User: The target is a DUF1344 domain-containing protein from Hyphomicrobiales.

Target sequence: MIGLVGLCSLAGLQATSAHAASVTNQNGEPHTLAVTEDGVKSELVVGAGETLTFCLTGCFITLPNGDRAALAGPESVELVGDGAIINR

Starting nanobody, numbered sequentially rather than by an antibody scheme: QVQLVESGGGLVQAGGSLRLSCAASGFTSSISIMAWFRRAPGKEREFVAAITWSTMITYYADSVKGRFTISRDHAKNTVSLQMNSLRPEDTAVYYCAASTRRWVWLGVPESYDYWGQGTRVTVSA

Backbone model:
Amino acid sequence: MIGLVGLCSLAGLQATSAHAASVTNQNGEPHTLAVTEDGVKSELVVGAGETLTFCLTGCFITLPNGDRAALAGPESVELVGDGAIINR
Amino acid sequence: QVQLVESGGGLVQAGGSLRLSCAASGFTSSISIMAWFRRAPGKEREFVAAITWSTMITYYADSVKGRFTISRDHAKNTVSLQMNSLRPEDTAVYYCAASTRRWVWLGVPESYDYWGQGTRVTVSA
């Protein structure tokens, strides 16, 4: 068994990504969340009750109704109705 | 016009229970979330609990999780906070708040546009 223990090194590698966000869709149908991270636009389709991790380095998010918010890190986003509850 | 009126505060011994109520009037369909905040002397307001208006999803601060329960009586437009296993550290003025915004920052008072007058809770050792 070789895969030893650069564990100290691996822990150091993890330090820079500690502020990823999560999104959970509390609605009974899929909702789409538009995300812009480092200038790259993408769409997350979040199924009913599904939780996804995103926004590893900060991002902007856009709800289907067009409203935008800036996320800095370890926010938890809950999609509820046409809006969102953001916990930081 | 939206109005929020809290009630149920008082003096209680540590380990005891209180139930706070917030009567909301002047709206139902425009509210996205209602919350309880509290302010201890010399401190800033801190988030306690929240419930979404239509879907009744609940949120709690870590310091109260397992001890406090937020609920909504849909028929009476009342949001309640059941506080069990009270501690002296829970001593504060408790405020009911409501937001009509699409984006609500859960623990940020500025996300809430409507506030009650507050009800005082004192927990003696």

The structures and outcomes here are all computed predictions, untested by experiment.

In the first round, is binding to the target lower or higher after W103V?

Model: Much higher, the predictions say. In the binder's CDR3, W103 lies against target L63, D67, A69, A84 and I86, while V103 keeps only L63 and I86. Since the smaller residue does better despite touching less, tryptophan may be too bulky for this largely hydrophobic patch. The W103V variant becomes the reference, the best design so far and the basis for the next edit.

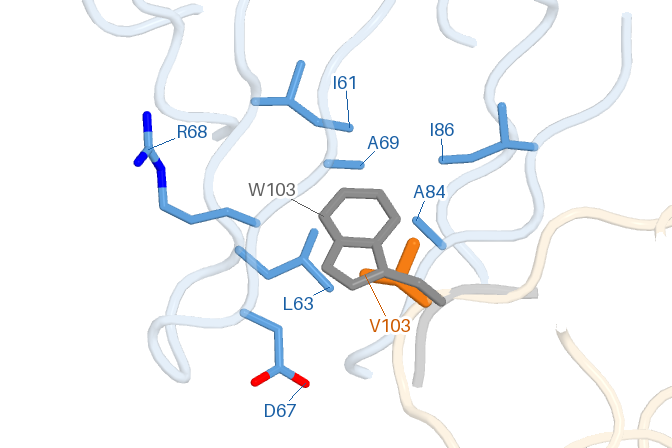
W103V near target L63, D67, A69 and I86, with the old side chain gray, the new one orange and target residues blue. Only one of the repeated predictions is pictured each time, with dashes for its possible hydrogen bonds; the text counts only contacts that most of the models share.

User: What happens to affinity when Y59V is introduced?

Model: Predicted affinity falls sharply. In the reference, Y59 of CDR2 hydrogen-bonds to target E78 and rests against E78 and I85. With valine, the binder cannot be placed reliably on the target. Valine has neither the ring's reach nor its hydroxyl, which probably explains the loss. Y59 stays.

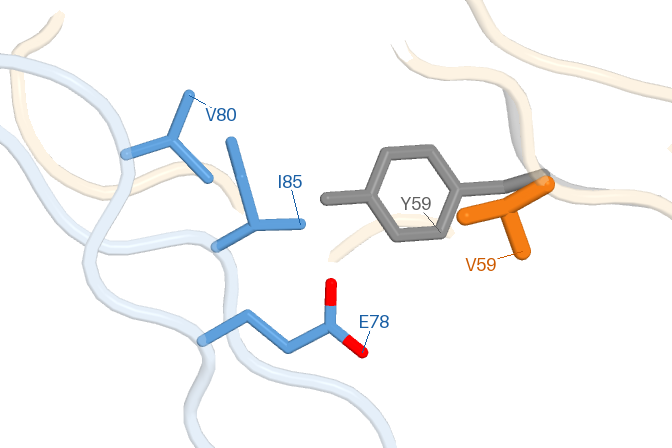
Y59V overlaid on the reference pose, with target E78, V80 and I85.

User: How does the T52K variant bind compared with the reference?

Model: It is predicted to bind far more weakly. T52 in CDR2 sits against target V80, whereas lysine finds no stable partner. The pose shifts, and binder I57, V104 and W105 lose their respective contacts with target V80, I85 and L71. A long, charged side chain seems ill suited to this nonpolar spot, and T52 is kept.

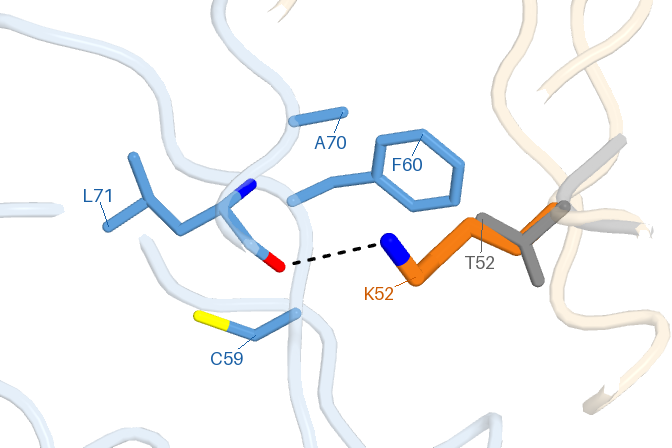
T52K with the reference binder overlaid on the variant's pose, beside target C59, F60, A70 and L71.

User: Is binding lower or higher after W105P?

Model: Much lower, as modelled. W105 in CDR3 covers target L71, E75 and I86, and the proline variant has no trustworthy pose. Proline removes the broad ring and constrains the backbone between binder V104 and L106, which pair with a target strand. Either effect could contribute. The edit is dropped.

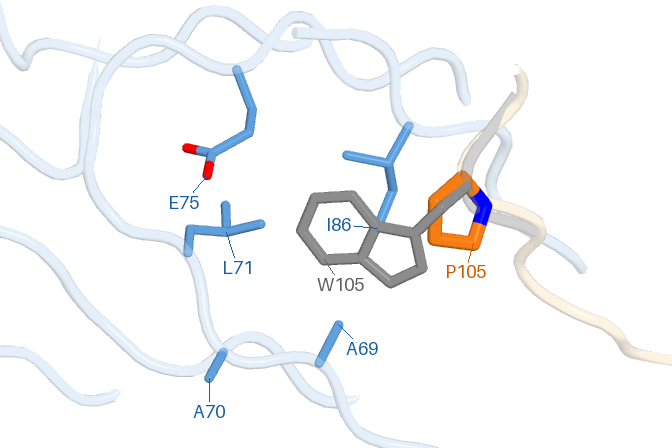
W105P overlaid on the reference pose, with target L71, E75 and I86.

User: What does I57N do to affinity?

Model: Predicted affinity rises. I57 in CDR2 leans on target Q26 and V80, while asparagine only grazes them. A polar side chain may be more comfortable next to Q26, but the contacts do not really explain the gain. I57N joins W103V in the reference.

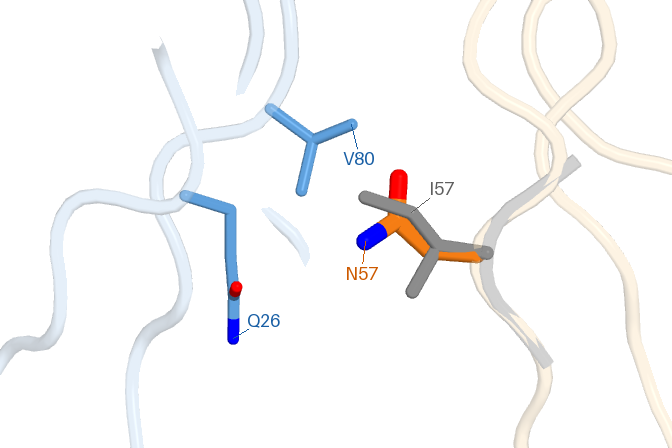
I57N beside target Q26 and V80.

User: How does N57Y compare with that reference?

Model: It is expected to bind much more weakly. Where binder N57 brushes target Q26 and V80, tyrosine leaves the binder without a dependable placement. With asparagine ahead of both isoleucine and tyrosine, this position appears to prefer something small and polar. N57 remains.

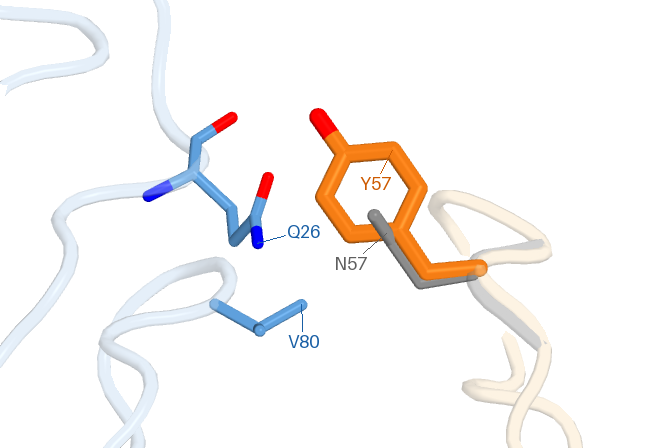
N57Y overlaid on the reference pose, with target Q26 and V80.

User: Does binding go down or up with Y59N?

Model: Predicted binding goes far down. Binder Y59's hydrogen bond to target E78 and its packing against E78 and I85 disappear. The binder adopts another pose, in which N59 touches target F60 and hydrogen-bonds to R68. Asparagine, like valine, is probably too short to do tyrosine's job. The reference is unchanged.

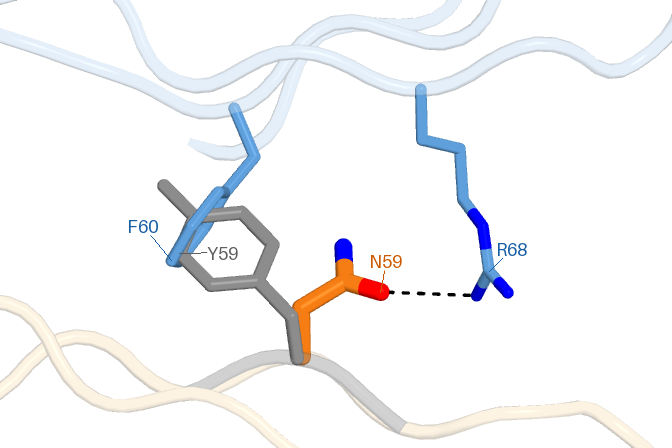
Y59N with the reference binder overlaid on the variant's pose, beside target F60 and R68.

User: What happens to affinity when S32Y is introduced?

Model: Computed affinity rises. S32 in CDR1 has no consistent contact with the target. Tyrosine reaches it, hydrogen-bonding to the backbone of V80, G83 and A84 and lying against G83 and I85. Elsewhere, binder R102 gains a backbone hydrogen bond to target D67, while binder T55 loses touch with V80. The larger side chain plausibly fills space that serine leaves empty. The reference now carries S32Y/I57N/W103V.

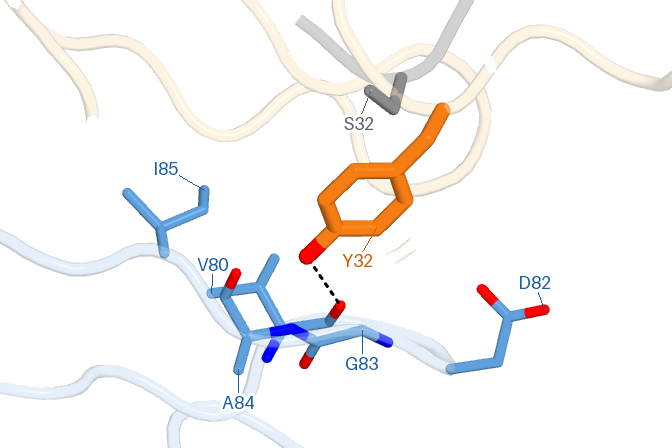
S32Y beside target V80, G83, A84 and I85.

User: How does W105P bind when made on this reference?

Model: More weakly, according to the prediction. Binder W105 now spans target L71, E75, I86 and R88, whereas proline makes only glancing contact with I86. That supports the idea that losing the ring's surface is costly. W105 is retained.

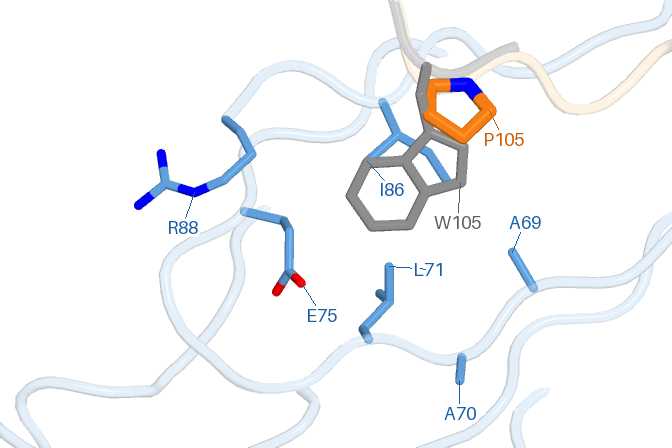
W105P beside target L71, E75, I86 and R88.

User: Is binding lower or higher after W105F?

Model: Neither; predicted binding is essentially the same. Phenylalanine keeps tryptophan's contacts with target L71 and I86, gives up E75 and R88, and adds A69. Together with the proline rounds, this suggests that what counts is a ring covering the hydrophobic L71 and I86. With no clear gain, the reference keeps W105.

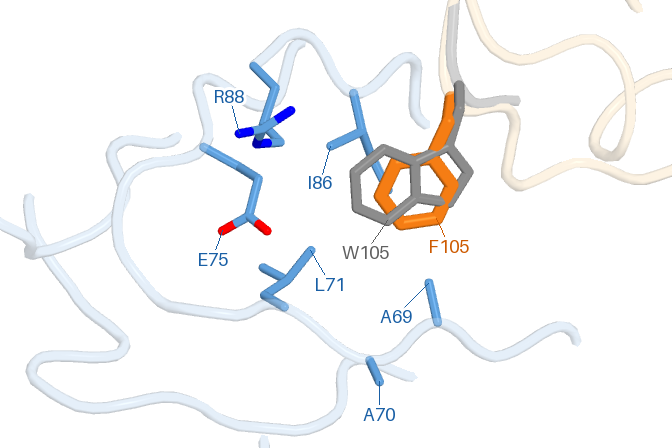
W105F beside target A69, L71, E75, I86 and R88.

User: What does Y59N do to affinity now that the binder has Y32?

Model: Modelled affinity falls. The binder again sits differently, trading Y59's contacts with target E78 and I85 for N59's contact with F60 and hydrogen bond to R68. The added grip from CDR1 apparently cannot make up for this tyrosine, so Y59 stays.

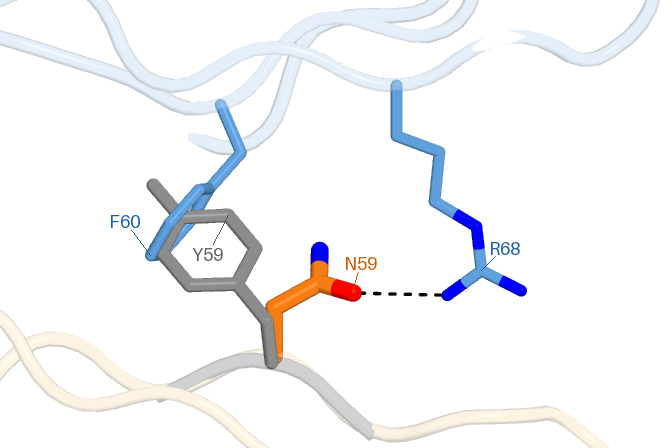
Y59N near target F60 and R68, with the reference binder overlaid on the variant's pose.

User: Describe how the L106F variant binds compared with the reference.

Model: It is predicted to bind more weakly. L106 in CDR3 rests on target I85 and forms a backbone-to-backbone hydrogen bond with I86. Phenylalanine touches I85 and N87 but loses that bond. Binder I33 also comes away from target I85, though binder T55 regains V80. The ring may be nudging the backbone out of its pairing with the target strand. The edit is not kept.

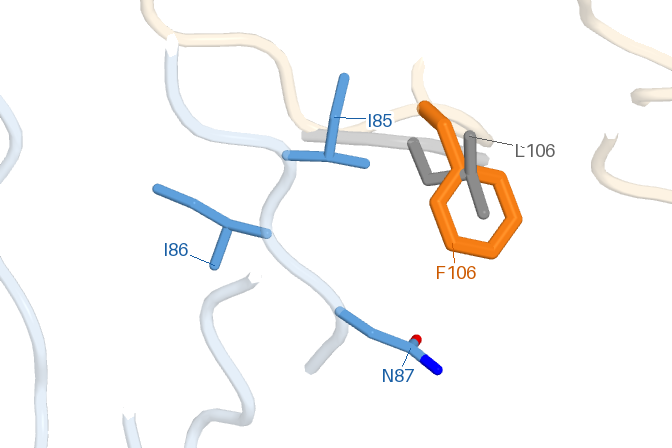
L106F beside target I85, I86 and N87.

User: Is binding lower or higher after V103L?

Model: It is computed to be about the same. Leucine keeps valine's contacts with target L63, D67, R68 and I86 and extends to I61 and A69. Binder W105 also picks up A69, while binder R102 loses target N65. The patch seems to take either aliphatic residue more readily than tryptophan, and the extra contacts bring no evident benefit. V103 stays.

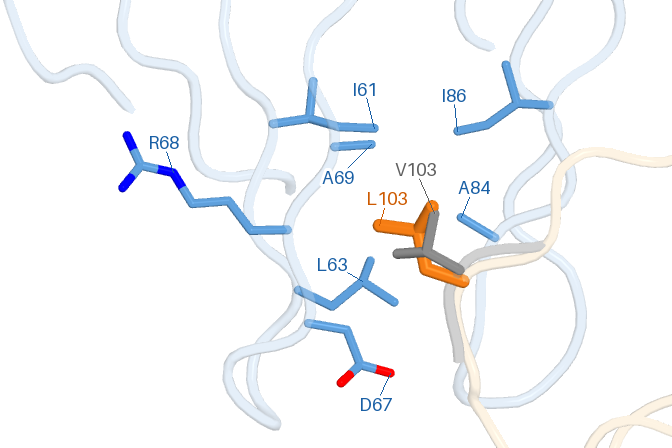
V103L among target I61, L63, D67, R68, A69 and I86.

User: What happens to affinity with R102L?

Model: Predicted affinity holds steady. R102 in CDR3 forms a salt bridge with target D82, which leucine cannot make. Leucine does preserve the packing against target N65, D82 and G83 and the backbone hydrogen bonds to D67 and A84. Elsewhere in the binder, Y32 loses its bonds to target G83 and A84, V103 loses target I86, and W105 gains target A69. The charge looks dispensable when leucine can stand in for arginine's nonpolar stem. The reference keeps R102.

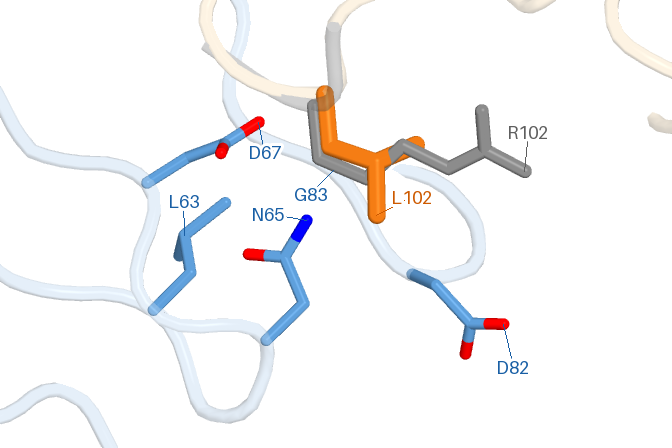
R102L beside target N65, D67, D82 and G83.

User: How does the T52R variant compare with the reference?

Model: It is expected to bind far more weakly. Arginine keeps threonine's contact with target V80 and even hydrogen-bonds to its backbone, but binder N57 loses V80 and binder V103 loses target I86. These changes hardly account for so large a drop. As with lysine, the likely trouble is fitting a long, charged residue here. T52 remains.

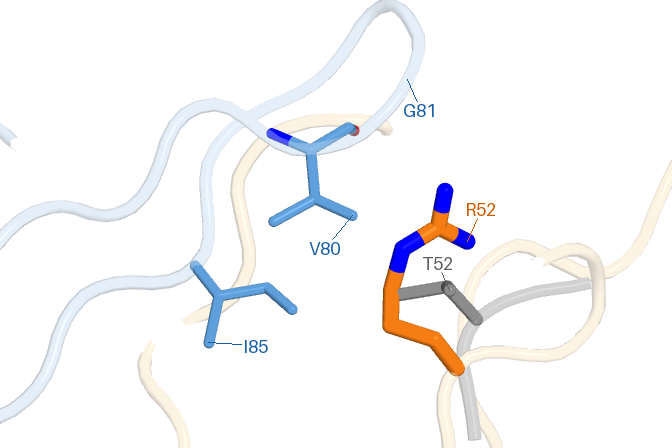
T52R beside target V80, G81 and I85.

User: Is binding lower or higher after R102N?

Model: Much lower, by prediction. The binder takes a different pose, and R102's contacts with target N65, D67, D82, G83 and A84 give way to a backbone hydrogen bond from N102 to target R88. Since leucine is tolerated, losing the charge is unlikely to be the whole cause. Asparagine may lack the nonpolar surface that the other two supply. The edit is set aside.

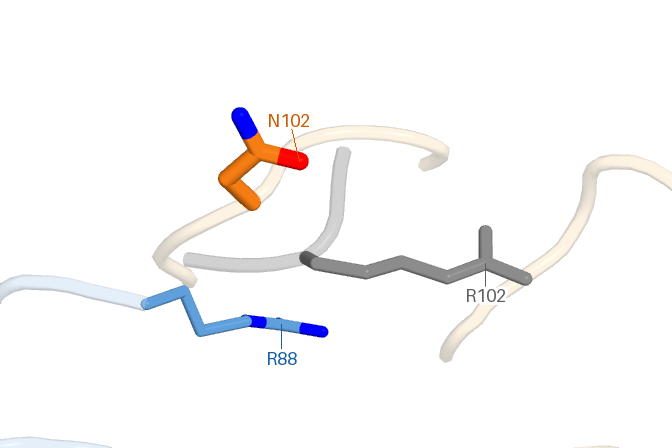
R102N with the reference binder overlaid on the variant's pose, beside target R88.

User: What happens to affinity when Y32L is introduced?

Model: Modelled affinity barely moves. Leucine loses tyrosine's hydrogen bonds to the target backbone but nestles against V80, G83 and I85. Binder N57 switches from target V80 to Q26, and binder Y59 loses target I85. This suggests that tyrosine's advantage over serine owes more to filling space than to hydrogen bonding. Y32 is kept.

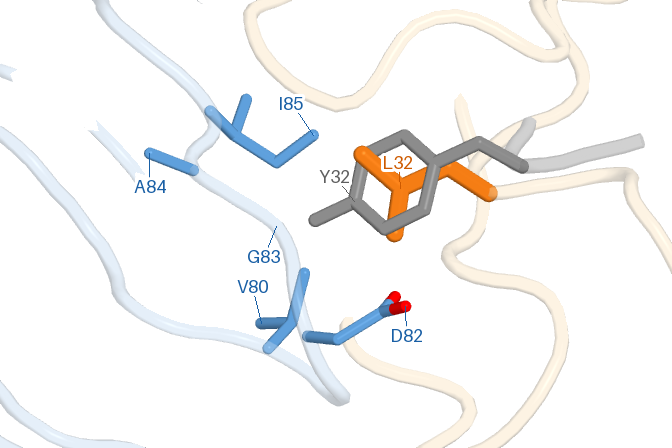
Y32L beside target V80, G83, A84 and I85.

User: Which design comes out best overall?

Model: The S32Y/I57N/W103V variant, which is predicted to bind far better than the starting nanobody and has a confidently modelled interface.

Its sequence: QVQLVESGGGLVQAGGSLRLSCAASGFTSSIYIMAWFRRAPGKEREFVAAITWSTMNTYYADSVKGRFTISRDHAKNTVSLQMNSLRPEDTAVYYCAASTRRVVWLGVPESYDYWGQGTRVTVSA

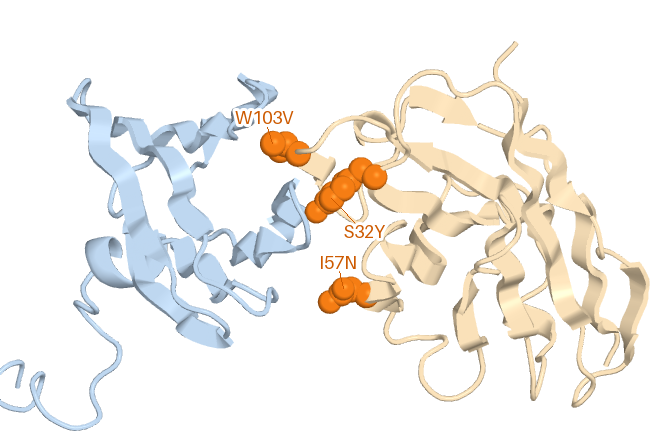
The whole final complex, with the target pale blue, the binder pale orange and the S32Y/I57N/W103V side chains as orange spheres.

User: What does this target want from a binder?

Model: The predictions favor a CDR3 that pairs with the target strand at A84 and I86, through the backbone of binder R102, V104 and L106. Along that stretch of the binder, they favor a side chain with a substantial nonpolar portion at 102 (arginine or leucine), an aliphatic one at 103 (valine or leucine) against target L63 and I86, and an aromatic one at 105 (tryptophan or phenylalanine) over target L71 and I86. At 106, leucine against target I85 preserves the backbone pairing.

In the binder's other loops, they favor tyrosine or leucine at 32 to cover target G83 and I85, compact threonine at 52 and small, polar asparagine at 57 beside target V80, and tyrosine at 59 to reach target E78 and I85.

They disfavor serine at binder position 32, long positive residues at 52, isoleucine or tyrosine at 57, short replacements at 59, asparagine at 102, tryptophan at 103, proline at 105 and phenylalanine at 106. Across these variants, predicted binding seems to depend more on side chains that fit and leave the strand pairing intact than on added contacts.